User: The target is a DUF917 domain-containing protein. Its site mixes nonpolar prolines and leucines with charged side chains and exposed backbone, so a binder must cover greasy surface while satisfying the polar groups it buries.

Target: MRIDTGLLPAFARGCAVLGSGGGGPVAIGRAAARQALEDHGPVEVVSPTELDPSLLVMPVGTAGSSAVMSERVGGTEEPVHLRDKIEELFGAPVGAVMASEIGGTNGCLAVAWAARLGLPLVDADGMSRAFPGMDQTVMQLRGVSPTPAVMCDERGRTVVIDHVTGRWLERFVRASLEAFGGQVATSEYVLRGHQVASCTALGSVTRAVRLGERLPEPIVTGKIAEAGGSVLVEGLGPDEGRLVRVEAGSEFLAVIEDGAPVAAVPDVIALLDTRTREVVQTEQVRYGLRVAVLTVPCDPVWHTPEGLRLAGPAAFGLTGLTALAAPGGLTGGSGTGGPGGPGGLGGPAGAAGAAGPLADRREVAP

Starting binder: NELDKLIGKKLTYKEAKEELMKYARKNYPKEIAEGAEKYLDRIKIFYSDDDDEILDRNKIFTLVANFQRSLEVLQKKAKKQ

Structure prediction before any mutation:
Amino acid sequence: MRIDTGLLPAFARGCAVLGSGGGGPVAIGRAAARQALEDHGPVEVVSPTELDPSLLVMPVGTAGSSAVMSERVGGTEEPVHLRDKIEELFGAPVGAVMASEIGGTNGCLAVAWAARLGLPLVDADGMSRAFPGMDQTVMQLRGVSPTPAVMCDERGRTVVIDHVTGRWLERFVRASLEAFGGQVATSEYVLRGHQVASCTALGSVTRAVRLGERLPEPIVTGKIAEAGGSVLVEGLGPDEGRLVRVEAGSEFLAVIEDGAPVAAVPDVIALLDTRTREVVQTEQVRYGLRVAVLTVPCDPVWHTPEGLRLAGPAAFGLTGLTALAAPGGLTGGSGTGGPGGPGGLGGPAGAAGAAGPLADRREVAP
Amino acid sequence: NELDKLIGKKLTYKEAKEELMKYARKNYPKEIAEGAEKYLDRIKIFYSDDDDEILDRNKIFTLVANFQRSLEVLQKKAKKQ
């Protein structure tokens, strides 16, 4: 598969869906990718089996707030600075680029930066979606070192972080953001080609393209009847008489019907404006909006005990839902009084700040 | 790995699913195989637009890998109680 300017709109919309209501304004990354594809040509998308096993695979993305990202014009040279420093630190060439997180704007930036470098993009990513934590990666679950990690800007001002855990890496990145003007290019959890098949979320570029071309059947289609705190969706048309609650923080976290959870993080939950077909971010939710509520499976590794500890409902403060998620997602409402109990998950931290004080990591959500 | 034999074959999604489910029903309890089949049905949209489309090698590789991951997860959850 090749990503060109013709395929980019579908890919970008799929990246927005995989943002689960967060992951930043995809339009920023899409514009950067369009320009890079016009300047440097299409990007080859490669499977893990096509990688040189000894060459580096460089995960890429940005960290910072959505407000800064919306106001700042991105450069073209960040990937060059990242690659040069990563090659220096590891003593090997970079043979491919991978998205650190496919969800949201960082998926599109990986295309832009692969094009700028003249390198293939791997059909994989670190997360299977967007997550607010830098250590919420399949690489972390599979024991890949987060360091040496590189931060740089378009001018090549560089910070190297080494010998720390993923949580300490995030802390140092967050502390450095102001010095970089609130946004920075990063590479962490650097891989060799032989590690990709076992240590990453697989098929991520293909998933994003296919989601942008064709969406799964919605859980419910309706209108937003309440938007404060959690989101209430009143079913319309074929779904008339249904009432569905969506719990949200910086991302959509759970879908509850009749007191029973029907979808939950780490599976993707997305809202689609049925009139415009645009993906709705958590900050765009408002009374009267016509939406389709979607769920998309994440990589199955997130449903392991260790995956759920890192990125399951309890990791977002939704402790009443810890018994819910399975590979393949929910099959629809099965009972009236499921484990999550009626009334949902009103925990203030879980609804407001899911990932704690640094919830605005790489996504543009607050 | 027994499922790796599929990666070189020319299969539609339906044909690939049949082979994957044959493996799962042979090697796993009924409940685990049924859970993995539901997963295959949910992810079909990422692999195929129509019933006659032959999957490329990358799609078969990814499908096999994610199916194996789904079986392992379902098995681990069943053992936890």

Advisor: All structures and binding effects here are computed, not measured. This 81-residue minibinder meets the target through its third and fourth helices and the loop between them. Each variant is built on, and compared with, the best design so far, the baseline.

User: Is binding preserved with binder mutations tyrosine 39 to threonine, isoleucine 45 to glutamate and arginine 69 to valine?

Advisor: No, predicted binding is greatly reduced. In the baseline, Tyr39 rests on target Pro300 and Pro327, Ile45 lies against target Arg214, Leu215 and Pro216, and Arg69 forms a salt bridge with target Asp299. The variant cannot be placed reliably, so its contacts are unknown.

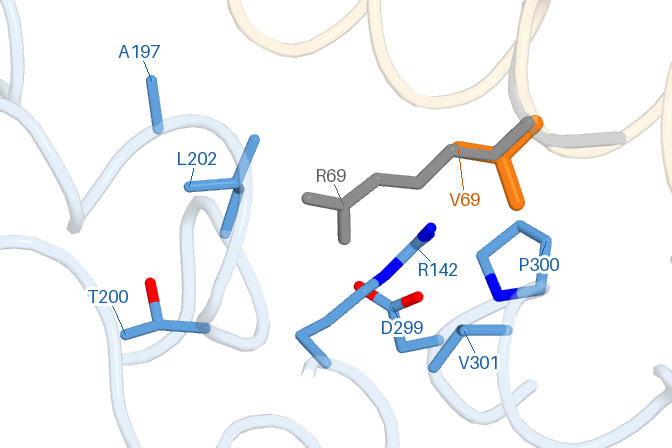
Arginine 69 (gray) to valine (orange), overlaid on the baseline pose near target Arg142, Asp299 and Pro300 (blue). Throughout, dashed lines are the polar contacts of just the one model drawn; only those that persist from model to model count as bonds in the text.

User: How does arginine 42 to methionine with aspartate 49 to proline stack up?

Advisor: Far behind in predicted binding. Met42 still touches target Pro297 but loses arginine's hydrogen bond to the target Gly328 backbone. Pro49 only grazes target Arg210, aspartate's salt-bridge partner. Either polar loss could matter.

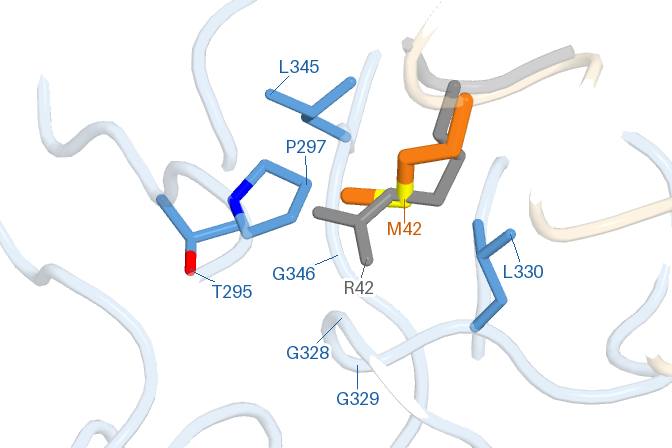
Arginine 42 to methionine, near target Pro297, Gly328 and Gly329.

User: Characterise the outcome of arginine 69 to tyrosine with lysine 77 to leucine.

Advisor: Severely impaired predicted binding, with no dependable placement. Baseline Arg69 hydrogen-bonds to the target backbone at Ala197 and Thr200, as Lys77 does at Ala325. Tyrosine probably cannot reproduce arginine's network, and leucine's side chain has no donor.

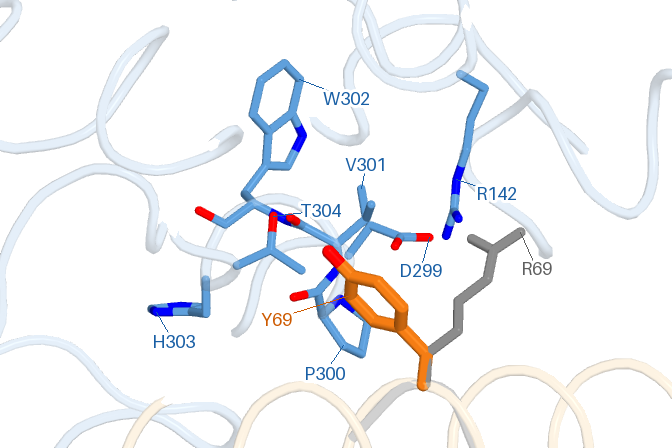
Arginine 69 to tyrosine, overlaid on the baseline pose near target Asp299 and Pro300.

User: Does binding rise after phenylalanine 46 to lysine, threonine 62 to tyrosine and asparagine 66 to valine?

Advisor: No, it is predicted to fall steeply, leaving the new contacts uncertain. Baseline Phe46 nestles among target Arg207, Leu211, Val296 and Pro297, a setting likely to disfavor lysine's charge. Binder Thr62 meets target Leu202, which Asn66 brushes, so those mutations may contribute.

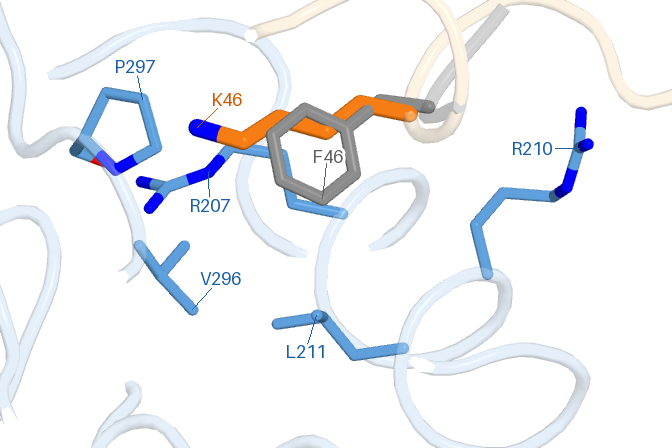
Phenylalanine 46 to lysine, overlaid on the baseline pose near target Arg207, Leu211 and Val296.

User: Would arginine 42 to proline, asparagine 58 to tyrosine and arginine 69 to glutamine be worth keeping?

Advisor: No, predicted binding declines sharply, and no clear arrangement emerges. Proline may distort the third helix, tyrosine may disrupt Asn58's hydrogen bond to target Asp123, and glutamine lacks the charge that pairs with target Asp299.

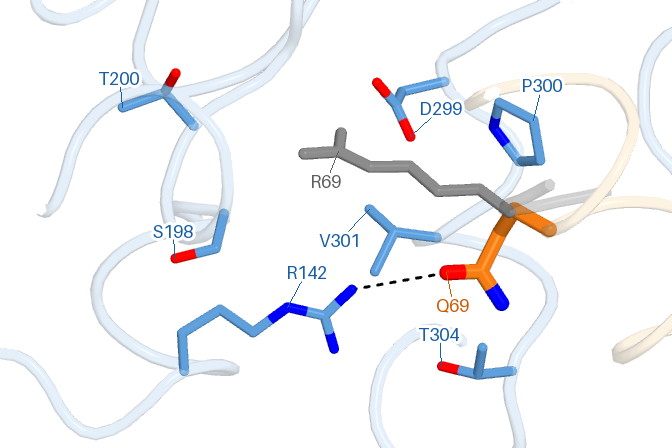
Arginine 69 to glutamine, near target Arg142, Thr200 and Asp299.

User: Is phenylalanine 61 to valine with arginine 69 to isoleucine an improvement or a regression?

Advisor: A large predicted regression, without a trustworthy bound structure. Baseline Phe61 covers target Pro48 and Thr49, which the smaller valine may not reach. Isoleucine's side chain can supply none of Arg69's polar bonds.

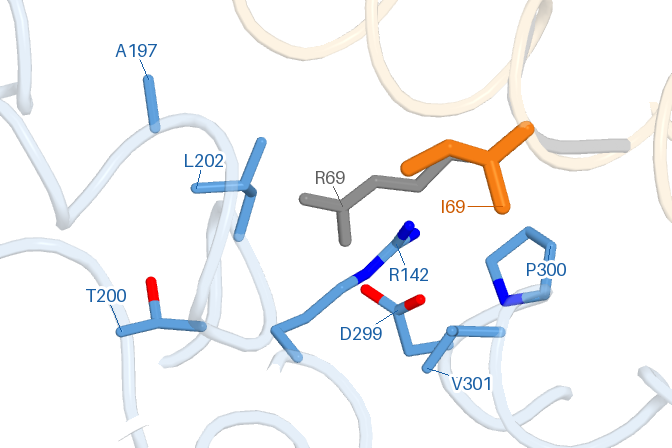
Arginine 69 to isoleucine, overlaid on the baseline pose near target Ala197, Thr200 and Asp299.

User: Is binding preserved with tyrosine 39 to serine and lysine 76 to arginine?

Advisor: No, it is predicted to be much weaker, and the binder's position is uncertain. Baseline Lys76 only skims target Glu306, so losing Tyr39's ring against target Pro300 and Pro327 seems the likelier cause, though it is not isolated.

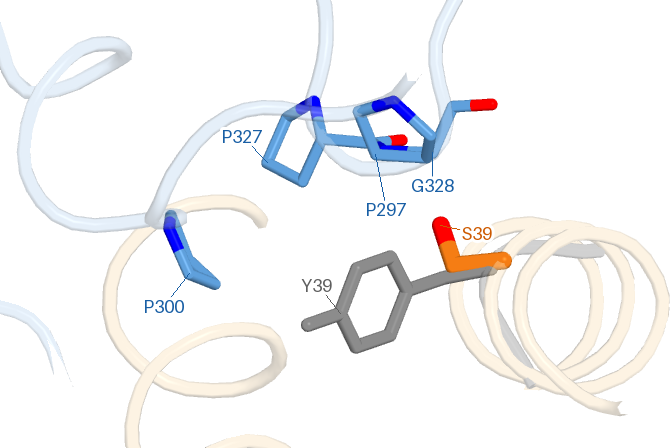
Tyrosine 39 to serine, overlaid on the baseline pose near target Pro300 and Pro327.

User: How does asparagine 1 to methionine with asparagine 66 to glutamine compare?

Advisor: Ahead in predicted binding, so it becomes the baseline. Where Asn66 only brushes the target, Gln66 hydrogen-bonds to the target Leu202 backbone, plausibly because its extra methylene adds reach. Binder position 1 makes no lasting contact either way. Some packing is lost, between binder Arg42, Leu74 and Lys77 and target Gly329, Pro327 and His303, respectively.

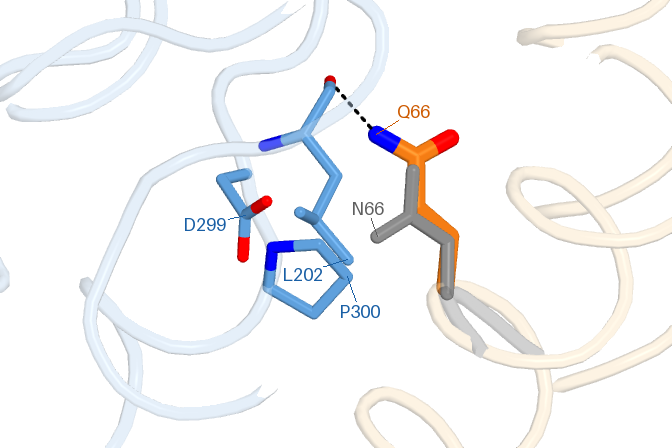
Asparagine 66 to glutamine, near target Leu202, Asp299 and Pro300.

User: Characterise asparagine 27 to tyrosine with threonine 62 to tryptophan.

Advisor: Heavily impaired predicted binding, with no reliable placement. Baseline Asn27 has no stable target contact, while Thr62 sits against target Leu202. Tryptophan, like tyrosine earlier, may be too bulky there.

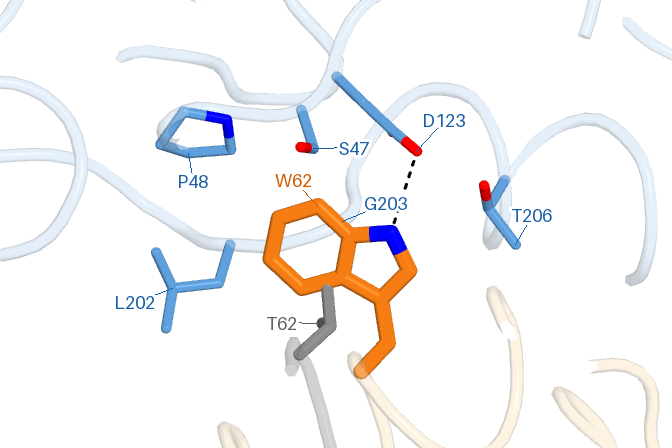
Threonine 62 to tryptophan, near target Asp123, Leu202 and Gly203.

User: Does binding rise after lysine 38 to glutamate, tyrosine 39 to phenylalanine and asparagine 58 to proline?

Advisor: No, computed binding drops sharply, and the new contacts are unclear. Baseline Lys38 scarcely meets the target, Tyr39 rests on target Pro300, and Asn58 hydrogen-bonds to target Ser47 and Asp123. Proline removes that amide and may strain the helix, but the other mutations could share the blame.

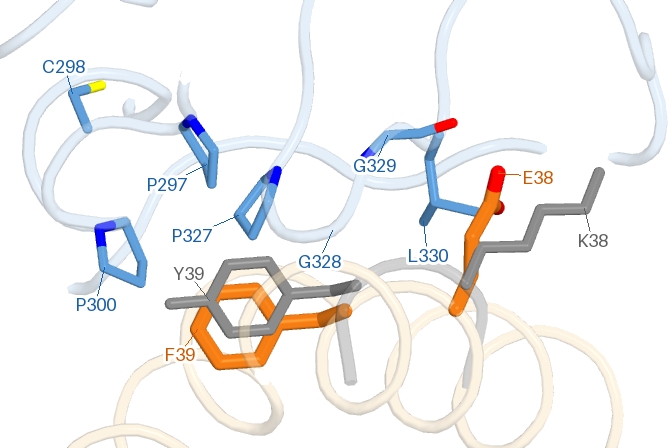
Tyrosine 39 to phenylalanine and lysine 38 to glutamate, near target Pro300, Pro327 and Gly329.

User: Would isoleucine 43 to tryptophan, lysine 59 to histidine and arginine 69 to valine be worth adopting?

Advisor: No, predicted binding declines greatly, with no convincing fit. Replacing binder Lys59 might ease repulsion from target Arg210, but tryptophan may crowd target Pro297, which Ile43 touches, and valine again forfeits Arg69's polar network.

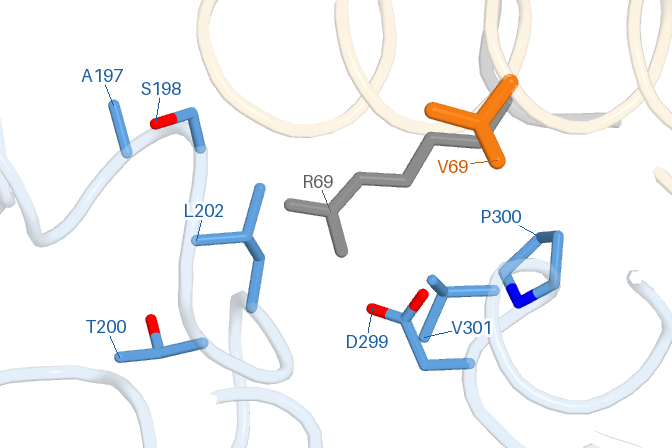
Arginine 69 to valine, overlaid on the baseline pose near target Ala197, Thr200 and Asp299.

User: Is glutamine 68 to lysine with lysine 76 to glutamate an improvement or a regression?

Advisor: A predicted improvement, and the new baseline. Glu76 settles against target Pro305, which lysine only grazes, while binder position 68 stays without a steady contact. The packing may help, but Glu76 also approaches the like-charged target Glu306, so the contacts explain the gain only partly.

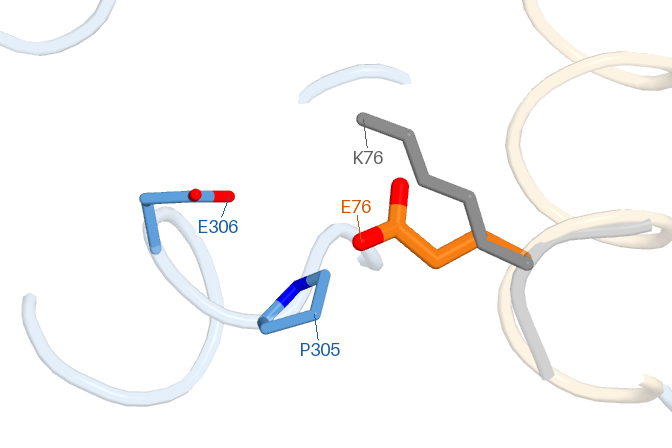
Lysine 76 to glutamate, near target Pro305 and Glu306.

User: Is binding preserved with glutamate 31 to glycine, glycine 35 to alanine and glutamine 66 to phenylalanine?

Advisor: No, it is greatly reduced in the prediction. Phe66 lies against target Leu202, Arg207, Asp299 and Pro300 but gives up glutamine's hydrogen bond, possibly a poor trade beside charged groups. Binder Glu76 also loses its packing against target Pro305. Binder Ala35 makes only glancing contact, and Gly31, with no steady contact, may loosen its helix.

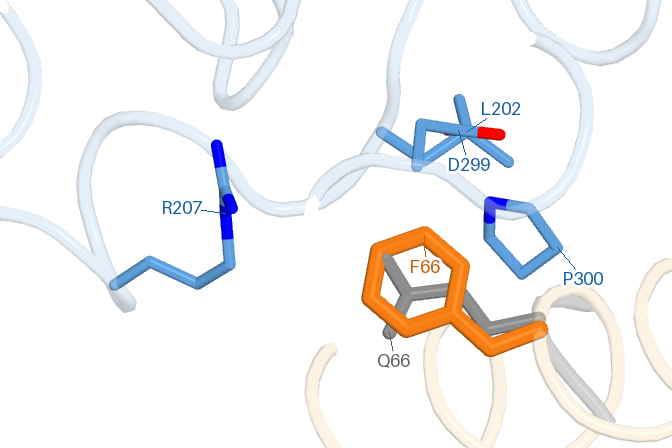
Glutamine 66 to phenylalanine, near target Leu202, Arg207, Asp299 and Pro300.

User: How do glycine 35 to glutamine, alanine 65 to glycine and serine 70 to valine stack up together?

Advisor: Ahead in predicted binding, and all three join the baseline. Gln35 leans on target Leu330, which glycine hardly reaches. Val70 keeps serine's contact with target Pro300 and adds Pro327, while binder position 65 still just skims target Leu202. Better coverage of nonpolar surface is a plausible reason.

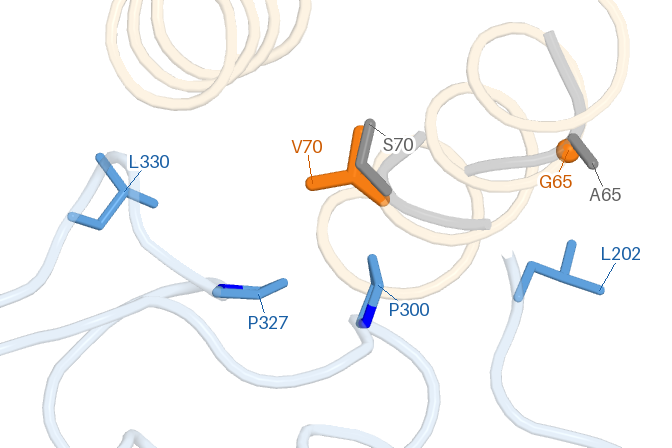
Serine 70 to valine and alanine 65 to glycine, near target Leu202, Pro300 and Pro327.

User: Characterise isoleucine 45 to serine with phenylalanine 46 to alanine.

Advisor: Strongly impaired predicted binding, and the binder shifts. Both new residues hydrogen-bond through their backbones to target Arg210, but Ile45's packing against target Pro216 disappears, as does Phe46's in the pocket around target Leu211. Nonpolar bulk appears to matter here.

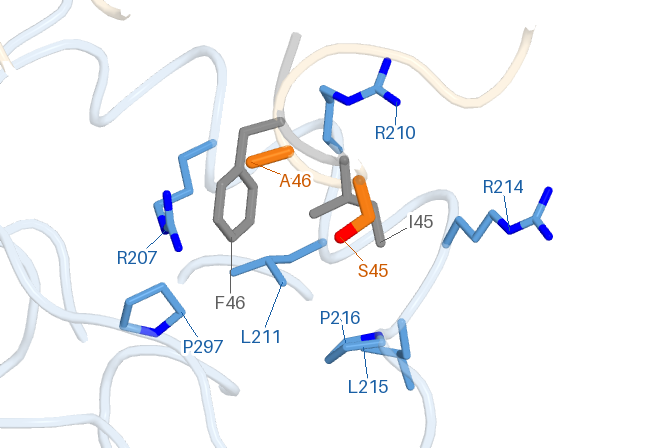
Phenylalanine 46 to alanine and isoleucine 45 to serine, near target Arg210, Leu211 and Pro216.

User: Does binding rise after glutamate 18 to lysine and valine 73 to tyrosine?

Advisor: No, predicted binding falls a long way. Baseline Val73 touches target His303, whereas the binder moves to put Tyr73 near target Ser47 and Leu202, hydrogen-bonded to Asp123. Binder Tyr39 and Glu76 lose their proline contacts, and Asp49 its salt bridge to target Arg214. Binder position 18 makes no steady contact either way, so the ring may simply not fit valine's space.

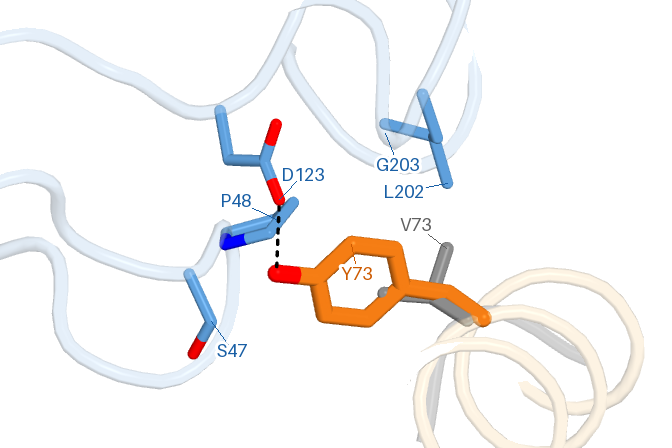
Valine 73 to tyrosine, with the old binder overlaid on the new pose, near target Ser47, Asp123 and Leu202.

User: Which design is best overall?

Advisor: The one combining asparagine 1 to methionine, glycine 35 to glutamine, alanine 65 to glycine, asparagine 66 to glutamine, glutamine 68 to lysine, serine 70 to valine and lysine 76 to glutamate. It is predicted to bind far better than the start, with a confidently modelled interface.

Its sequence: MELDKLIGKKLTYKEAKEELMKYARKNYPKEIAEQAEKYLDRIKIFYSDDDDEILDRNKIFTLVGQFKRVLEVLQEKAKKQ

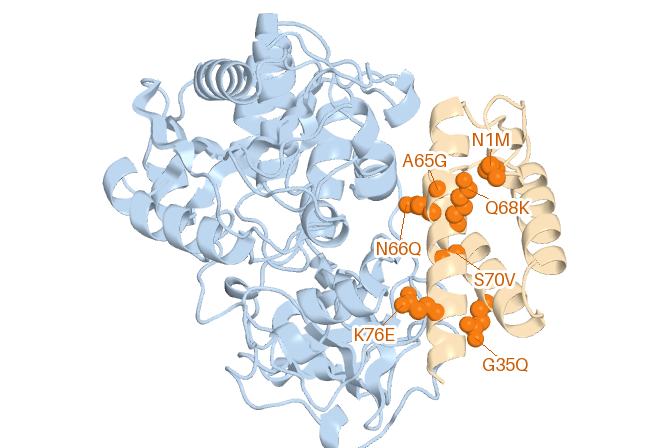
The final complex, with the target pale blue, the binder pale orange and the mutated side chains as orange spheres.

User: What does this target want from a binder?

Advisor: The predictions favor well-placed polar groups surrounded by snug packing, though mutations come in groups, so individual roles are inferred. On the polar side, binder Arg69 pairs with target Asp299 and bonds to nearby backbone, despite target Arg142 close by. Binder Asp49 offers a negative charge to target Arg210 and Arg214. Binder Arg42, Asn58 and Gln66 supply hydrogen bonds to target Gly328, Asp123 and Leu202, respectively.

For packing, the predictions favor aromatic rings at binder positions 39, 46 and 61 and branched nonpolar side chains at 45, 70 and 73, with Gln35 and Glu76 extending coverage to target Leu330 and Pro305. They argue against replacing binder Arg69, shrinking the aromatic anchors, putting large rings at binder positions 62, 66 or 73, and swapping the polar residues at 42, 49 or 58 for proline.